The target was a flavin reductase family protein from Chloroflexota.

Target sequence: MDSQVFKNIMSRWLTGISVITTNYEGEIQGFTANSFASVSIDPFLISMSVGKTLYAGDLIQKSGTFAINILTKDQAEWGKLFAGFYSDRENRFENIVYSTTKSGNPILPGVFAWMDCRIYQTVDVGASTLILGEVTDGSFSVEGEPLAYFHRQWGHFVADE

Starting minibinder: NDEVKEIIRQFKREVEYFKENGVEDEDAYEAIQEFVRKMRKKGVKFDVSEFFEGDDDFGYNVQFYNSNLDDDFKEEIRKLFKELFEELKKKR

Predicted complex (target, then binder):
Amino acid sequence: MDSQVFKNIMSRWLTGISVITTNYEGEIQGFTANSFASVSIDPFLISMSVGKTLYAGDLIQKSGTFAINILTKDQAEWGKLFAGFYSDRENRFENIVYSTTKSGNPILPGVFAWMDCRIYQTVDVGASTLILGEVTDGSFSVEGEPLAYFHRQWGHFVADE
Amino acid sequence: NDEVKEIIRQFKREVEYFKENGVEDEDAYEAIQEFVRKMRKKGVKFDVSEFFEGDDDFGYNVQFYNSNLDDDFKEEIRKLFKELFEELKKKR
Repeated sequence: MDSQVFKNIMSRWLTGISVITTNYEGEIQGFTANSFASVSIDPFLISMSVGKTLYAGDLIQKSGTFAINILTKDQAEWGKLFAGFYSDRENRFENIVYSTTKSGNPILPGVFAWMDCRIYQTVDVGASTLILGEVTDGSFSVEGEPLAYFHRQWGHFVADE
Repeated sequence: NDEVKEIIRQFKREVEYFKENGVEDEDAYEAIQEFVRKMRKKGVKFDVSEFFEGDDDFGYNVQFYNSNLDDDFKEEIRKLFKELFEELKKKR
């Protein structure tokens, strides 16, 4: 199977968009991800896949912690920023007034939900590392709509009548 | 800096080889991973990622993180990845 066929198949899978953040000894980093999934409720586990060419993945493994920032439909610019669309901005947090978790991980203002995680287990899966995170804290908004990603387009959710 | 310059020079030779001979996905991604690993060992902080926007389009990003690396080196690295990803597109 050609890698482009695989990528095209995956583009038909609707996802939300999150920004994963971490802090290692005062250095903060983040990246946009849509591979996040719920894994277990005892313990509270999530999974995400992080490409080995992403510096933040190296930092997460050194830190042992990370936060998941689930974006609202009005936050697509953060989704693009942390995906590297504005690559001339080397400090992507410069104009963001973020709060921090007890682990020191950035939480972006006004996100739809967030979770703070510690690494439960990692698995080397070739070009990526699969990270299982144990959820240690979190919050959510009762208002708002998620940022959606479908067929390589950024959008929002419209429920059926 | 001399070690970083040599790492870039070696990667440039690999990209030129791929341009002349074609490239398989596995070989390109292996070369990318090795380049990134070597550069990180020298304290150069950057990402290489692919993204998709719109039908059948894909792109790539080279993102530096407050690096003290000279702008000329950053531009050379960006150019090399542009050339490599254009080569990967050709086999489609």

The target's site included a helix bearing Lys7 and Arg12, the segment from Lys52 to Asp58, a loop running from Gly84 to Arg92, and nearby Glu27, Gln29 and Arg152. All structures and effects described here were computed, and none was measured.

The D47E variant was predicted to engage the target about as strongly as the starting design. On the binder's first strand, Glu47 kept the aspartate's packing on target Leu54 and Tyr55 and its hydrogen bond to the Tyr55 backbone. It added a salt bridge with target Arg92, but binder Asn61 and Gln63 lost hydrogen bonds, perhaps offsetting this. Asp47 stayed.

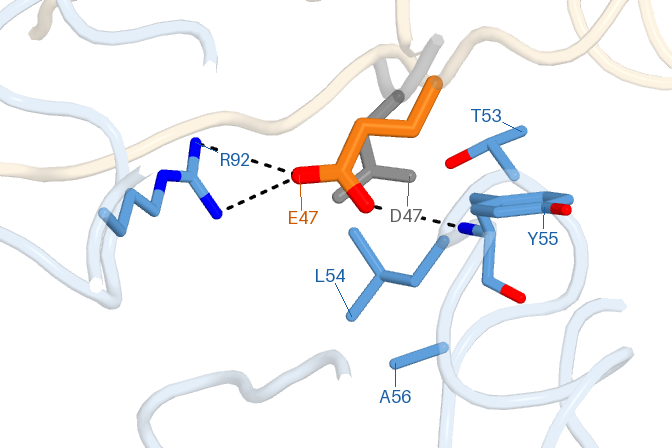
D47E beside target Leu54, Tyr55 and Arg92, with the old side chain in gray, the new one in orange and target residues in blue. These views use one predicted model apiece and draw its polar contacts as dashes; the text goes by what most predictions agree on, which may be fewer bonds.

With N61V, on the second strand, predicted affinity held steady. Valine still packed on target Gly84 but could not make the asparagine's hydrogen bond to the backbone of target Ala83, which therefore seemed dispensable. The mutation was not kept.

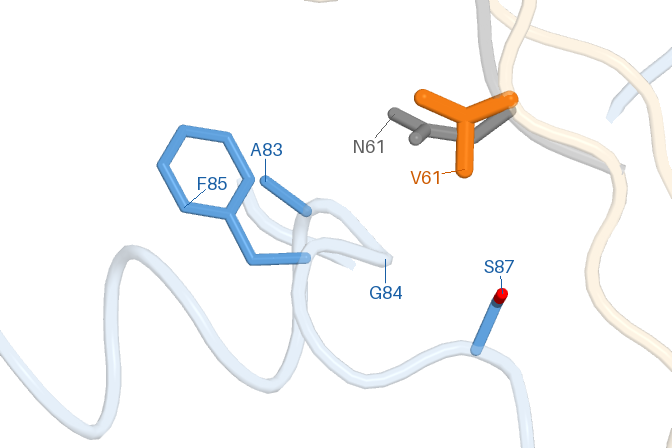
N61V beside target Ala83, Gly84 and Phe85.

R40F was predicted to benefit binding. On the binder's second helix, Arg40 had hydrogen-bonded to the target backbone from Lys52 to Leu54. Phenylalanine gave up those bonds but packed on target Thr53, Leu54 and Tyr55, while binder Phe46 gained a backbone hydrogen bond with Tyr55. A ring probably suited this largely nonpolar patch better than a flexible, charged side chain. This became the best design so far.

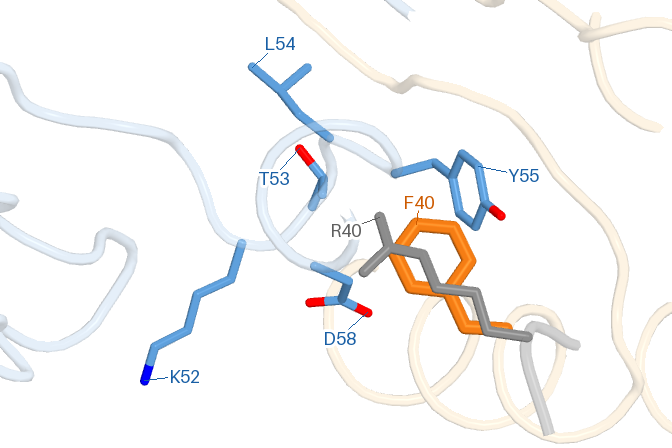
R40F beside target Thr53, Leu54 and Tyr55.

The binder with Q33E/F40L/F46M/F51Y underperformed the best design so far in the prediction. Binder Leu40 packed only on target Tyr55, Met46 lost the backbone bond to it, and Glu33 traded a hydrogen bond to target Ala127 for packing on Thr53. Binder Phe51 had nestled among target residues including Ile17, Phe85, Tyr149 and Trp154, whereas tyrosine retained only Phe85. Reduced nonpolar packing was a plausible cause, though no single mutation could be blamed.

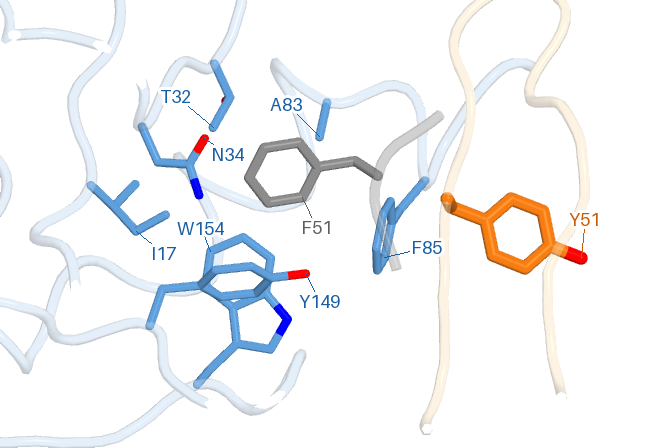
F51Y with target Ile17, Phe85, Tyr149 and Trp154.

For F52D/E53Y/Y65K, computed affinity was diminished. In the binder's loop, Asp52 gained a salt bridge with target Arg152, but Tyr53 lost the glutamate's bridge to target Lys80 and its packing on Phe85 and Trp154. On the second strand, Lys65 no longer packed on target Tyr55 and brought a positive charge close to target Arg92. These costs may have outweighed the new polar contacts, and the set was dropped.

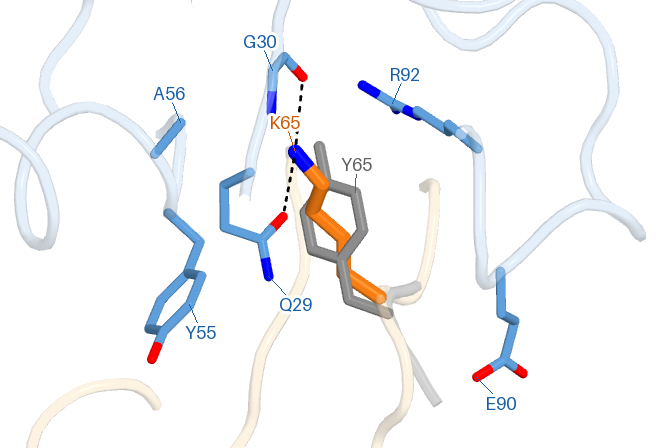
Y65K near target Gln29, Tyr55 and Arg92.

The Y65F variant was predicted to bind as strongly as the best design so far. Phenylalanine lost the tyrosine's hydrogen bond to target Arg92 but still packed on target Gln29, Tyr55 and Arg92, suggesting that the ring mattered more than its hydroxyl. Tyr65 remained for the next design.

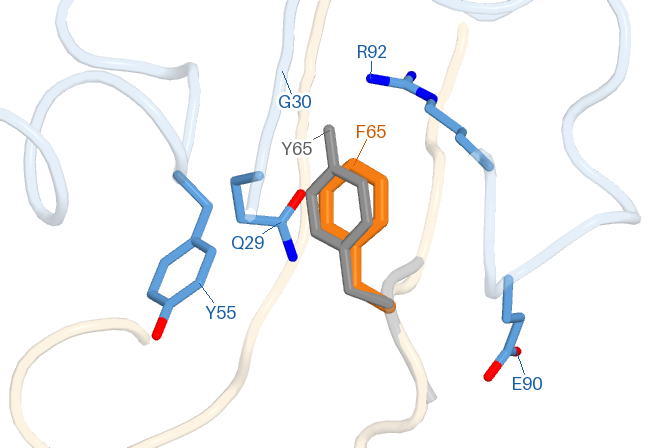
Y65F against target Gln29, Tyr55 and Arg92.

When the binder carried F46M/F52E/E53P/Y65F, its predicted affinity rose. Binder Glu52 packed on target Lys7 and Arg152 and formed a salt bridge with the latter, a good match for this basic patch. Pro53 gave up the bridge to target Lys80 and only grazed Arg152, though it may have stiffened the loop. Met46 kept the backbone bond with target Tyr55, and Phe65 packed as the tyrosine had. Since Y65F alone had been neutral, the gain probably involved the other mutations, and all four were carried forward.

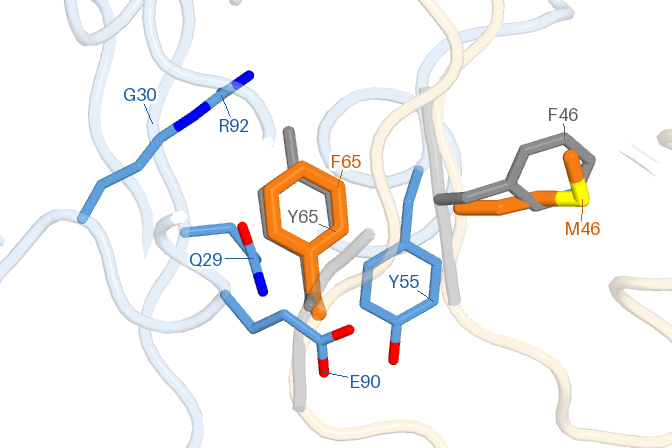
Y65F and F46M, with target Gln29, Tyr55 and Arg92.

K45Y/E50R/Q63H/F65K was predicted to be highly detrimental to binding. No reliable bound arrangement emerged, so only the former contacts could be examined. Binder Lys45 and Glu50 had formed salt bridges with target Glu27 and Lys7, Gln63 had hydrogen-bonded to the backbone of target Ser87 and Arg89, and Phe65 had supplied ring packing. Placing Arg50 and Lys65 at sites facing positive target residues may have added repulsion.

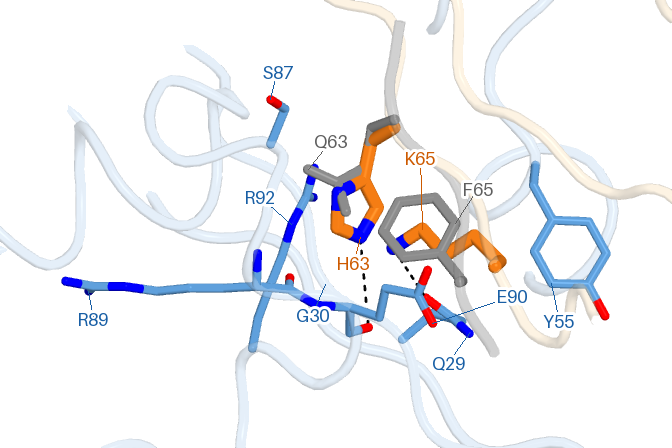
Q63H and F65K, with target Tyr55, Ser87, Arg89 and Arg92.

The binder with E50D/E52K/F64Y/F65W fell far short of the best design so far in predicted binding. Binder Asp50 kept the salt bridge with target Lys7, but Lys52 made no lasting contact, as might be expected of a positive residue facing target Lys7 and Arg152. Tyr64 packed on target Glu90, while Trp65 exchanged target Tyr55 for Gly30. The charge reversal and the larger ring were both plausible contributors.

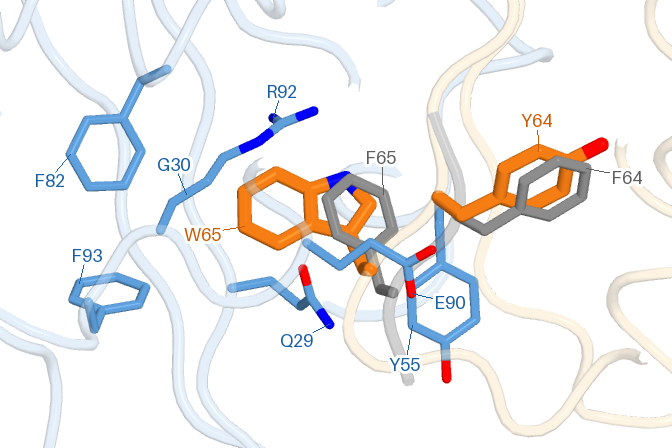
F65W and F64Y, with target Gln29, Gly30, Glu90 and Arg92.

For D47F/V48I/D55E/F64I, computed affinity was sharply reduced, and the binder could not be placed with confidence. Phenylalanine could replace neither the hydrogen bond from binder Asp47 to target Tyr55 nor the salt bridge it had by then formed with target Arg92. Binder Val48 had paired with target Thr53 through its backbone, Asp55 had bridged to target Arg12 and Arg152, and Phe64 had made little contact. Disruption along the first strand was one possible explanation.

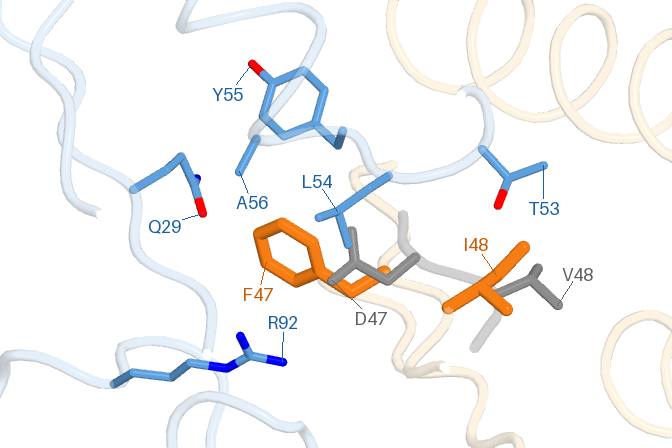
D47F and V48I, with target Thr53, Tyr55 and Arg92.

The I32L/S49A/Q63E/F64Y variant was predicted to engage the target far less strongly than the best design so far. Binder positions 32, 49 and 64 made little or no contact before or after. The clearest change was at Glu63, which lost the glutamine's hydrogen bonds to the backbone of target Ser87 and Arg89, possibly because a carboxylate cannot donate to backbone carbonyls. Effects on the binder's own fold could not be excluded.

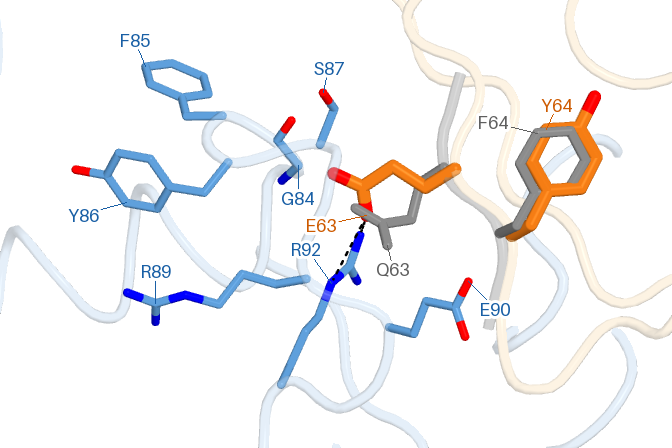
Q63E and F64Y, with target Gly84, Ser87, Arg89 and Glu90.

With R37Q/G54D/N61S, predicted affinity increased. On the binder's second helix, Arg37 had made no stable contact, whereas glutamine hydrogen-bonded to the backbone of target Lys52. Binder Asp54 gained a backbone hydrogen bond to target Arg152, and Ser61 kept the bond that asparagine had come to make with the backbone of target Gly84. The new bonds, and a more negative charge near basic target residues, may have helped together. All three mutations were kept.

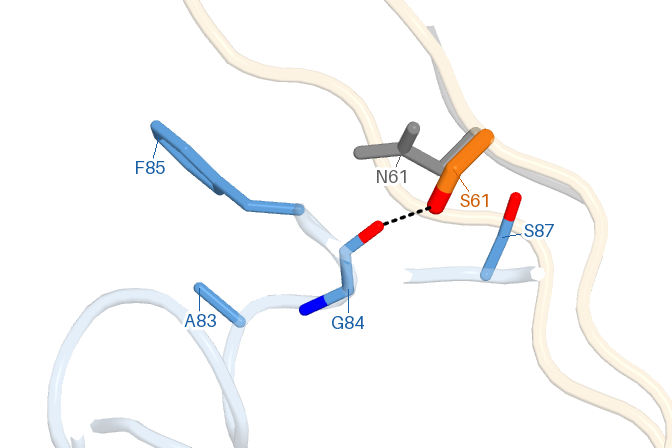
N61S beside target Ala83, Gly84 and Phe85.

K45V was predicted to be strongly detrimental relative to the best design so far. Binder Lys45 had packed on target Glu27 and Tyr55 and formed a salt bridge with Glu27. The short, uncharged valine reached only Tyr55, and binder Met46 and Phe65 lost their own contacts with that residue. The lysine therefore appeared to anchor this end of the strand, and it was retained.

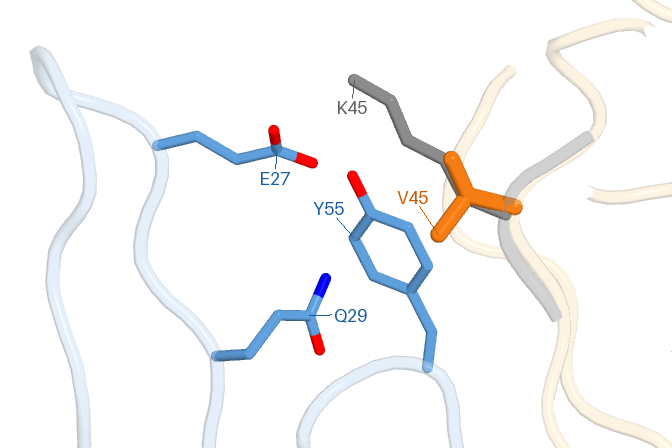
K45V near target Glu27, Gln29 and Tyr55.

The binder with D47F/V48S/Q63L was expected to bind far more weakly than the best design so far, and it yielded no dependable complex. Nonpolar side chains at binder positions 47 and 63 could not reproduce the polar contacts with target Tyr55, Arg89 and Arg92. Serine at 48 might also have loosened the strand paired with target Thr53. These effects could not be separated.

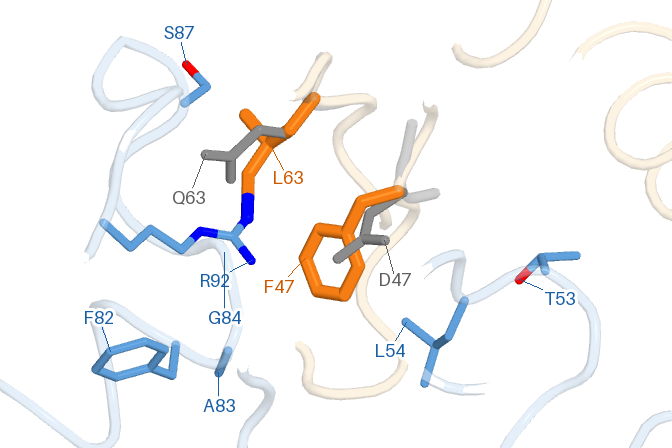
D47F and Q63L, with target Leu54, Ser87 and Arg92.

For D55E, computed affinity was retained. In the binder's loop, Glu55 kept the aspartate's contacts with target Gln4 and Asn8 and its salt bridge with Arg12, while exchanging the bridge to target Arg152 for a hydrogen bond to His151. Either acid seemed to fit, which suggested that D55E was not the main cause of the loss with D47F/V48I/D55E/F64I. Asp55 stayed.

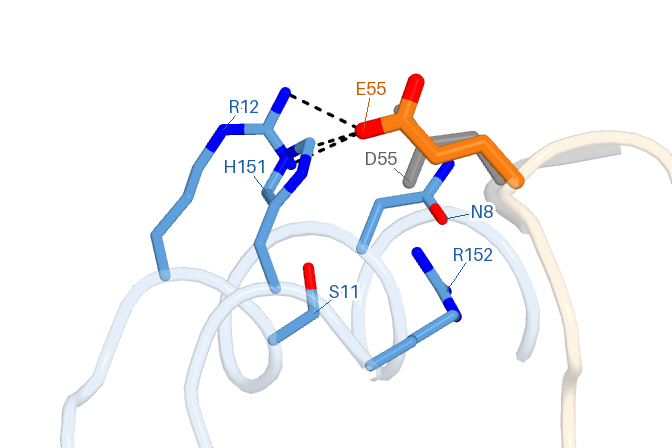
D55E near target Asn8, Arg12, His151 and Arg152.

The best design overall carried R37Q/R40F/F46M/F52E/E53P/G54D/N61S/Y65F and was predicted to bind far better than the start, with a confidently modelled interface.

Final sequence: NDEVKEIIRQFKREVEYFKENGVEDEDAYEAIQEFVQKMFKKGVKMDVSEFEPDDDDFGYSVQFFNSNLDDDFKEEIRKLFKELFEELKKKR

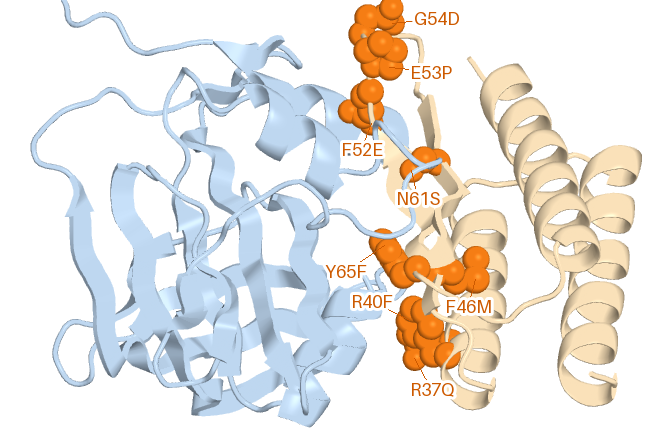
The final complex, with the target in pale blue, the binder in pale orange and side chains that differ from the start as orange spheres.

The predictions favored a binder that paired the backbone of its residues 46 and 48 with target Tyr55 and Thr53, flanked by phenylalanine at 40 and a long, positive lysine at 45 facing target Glu27. They accepted either acid at binder positions 47 and 55, and phenylalanine or tyrosine at 65. On evidence from combined mutations only, they also favored phenylalanine at 51, glutamine at 37 and 63, and acids at 50, 52 and 54 near target Lys7 and Arg152. Position 61 was comparatively tolerant. The clearest change to avoid was replacing Lys45 with a short, nonpolar residue. Positive charges at binder positions 50, 52 or 65, phenylalanine at 47, and replacements of Val48, Gln63 or Phe64 appeared only in designs predicted to be weaker, although none was tested alone.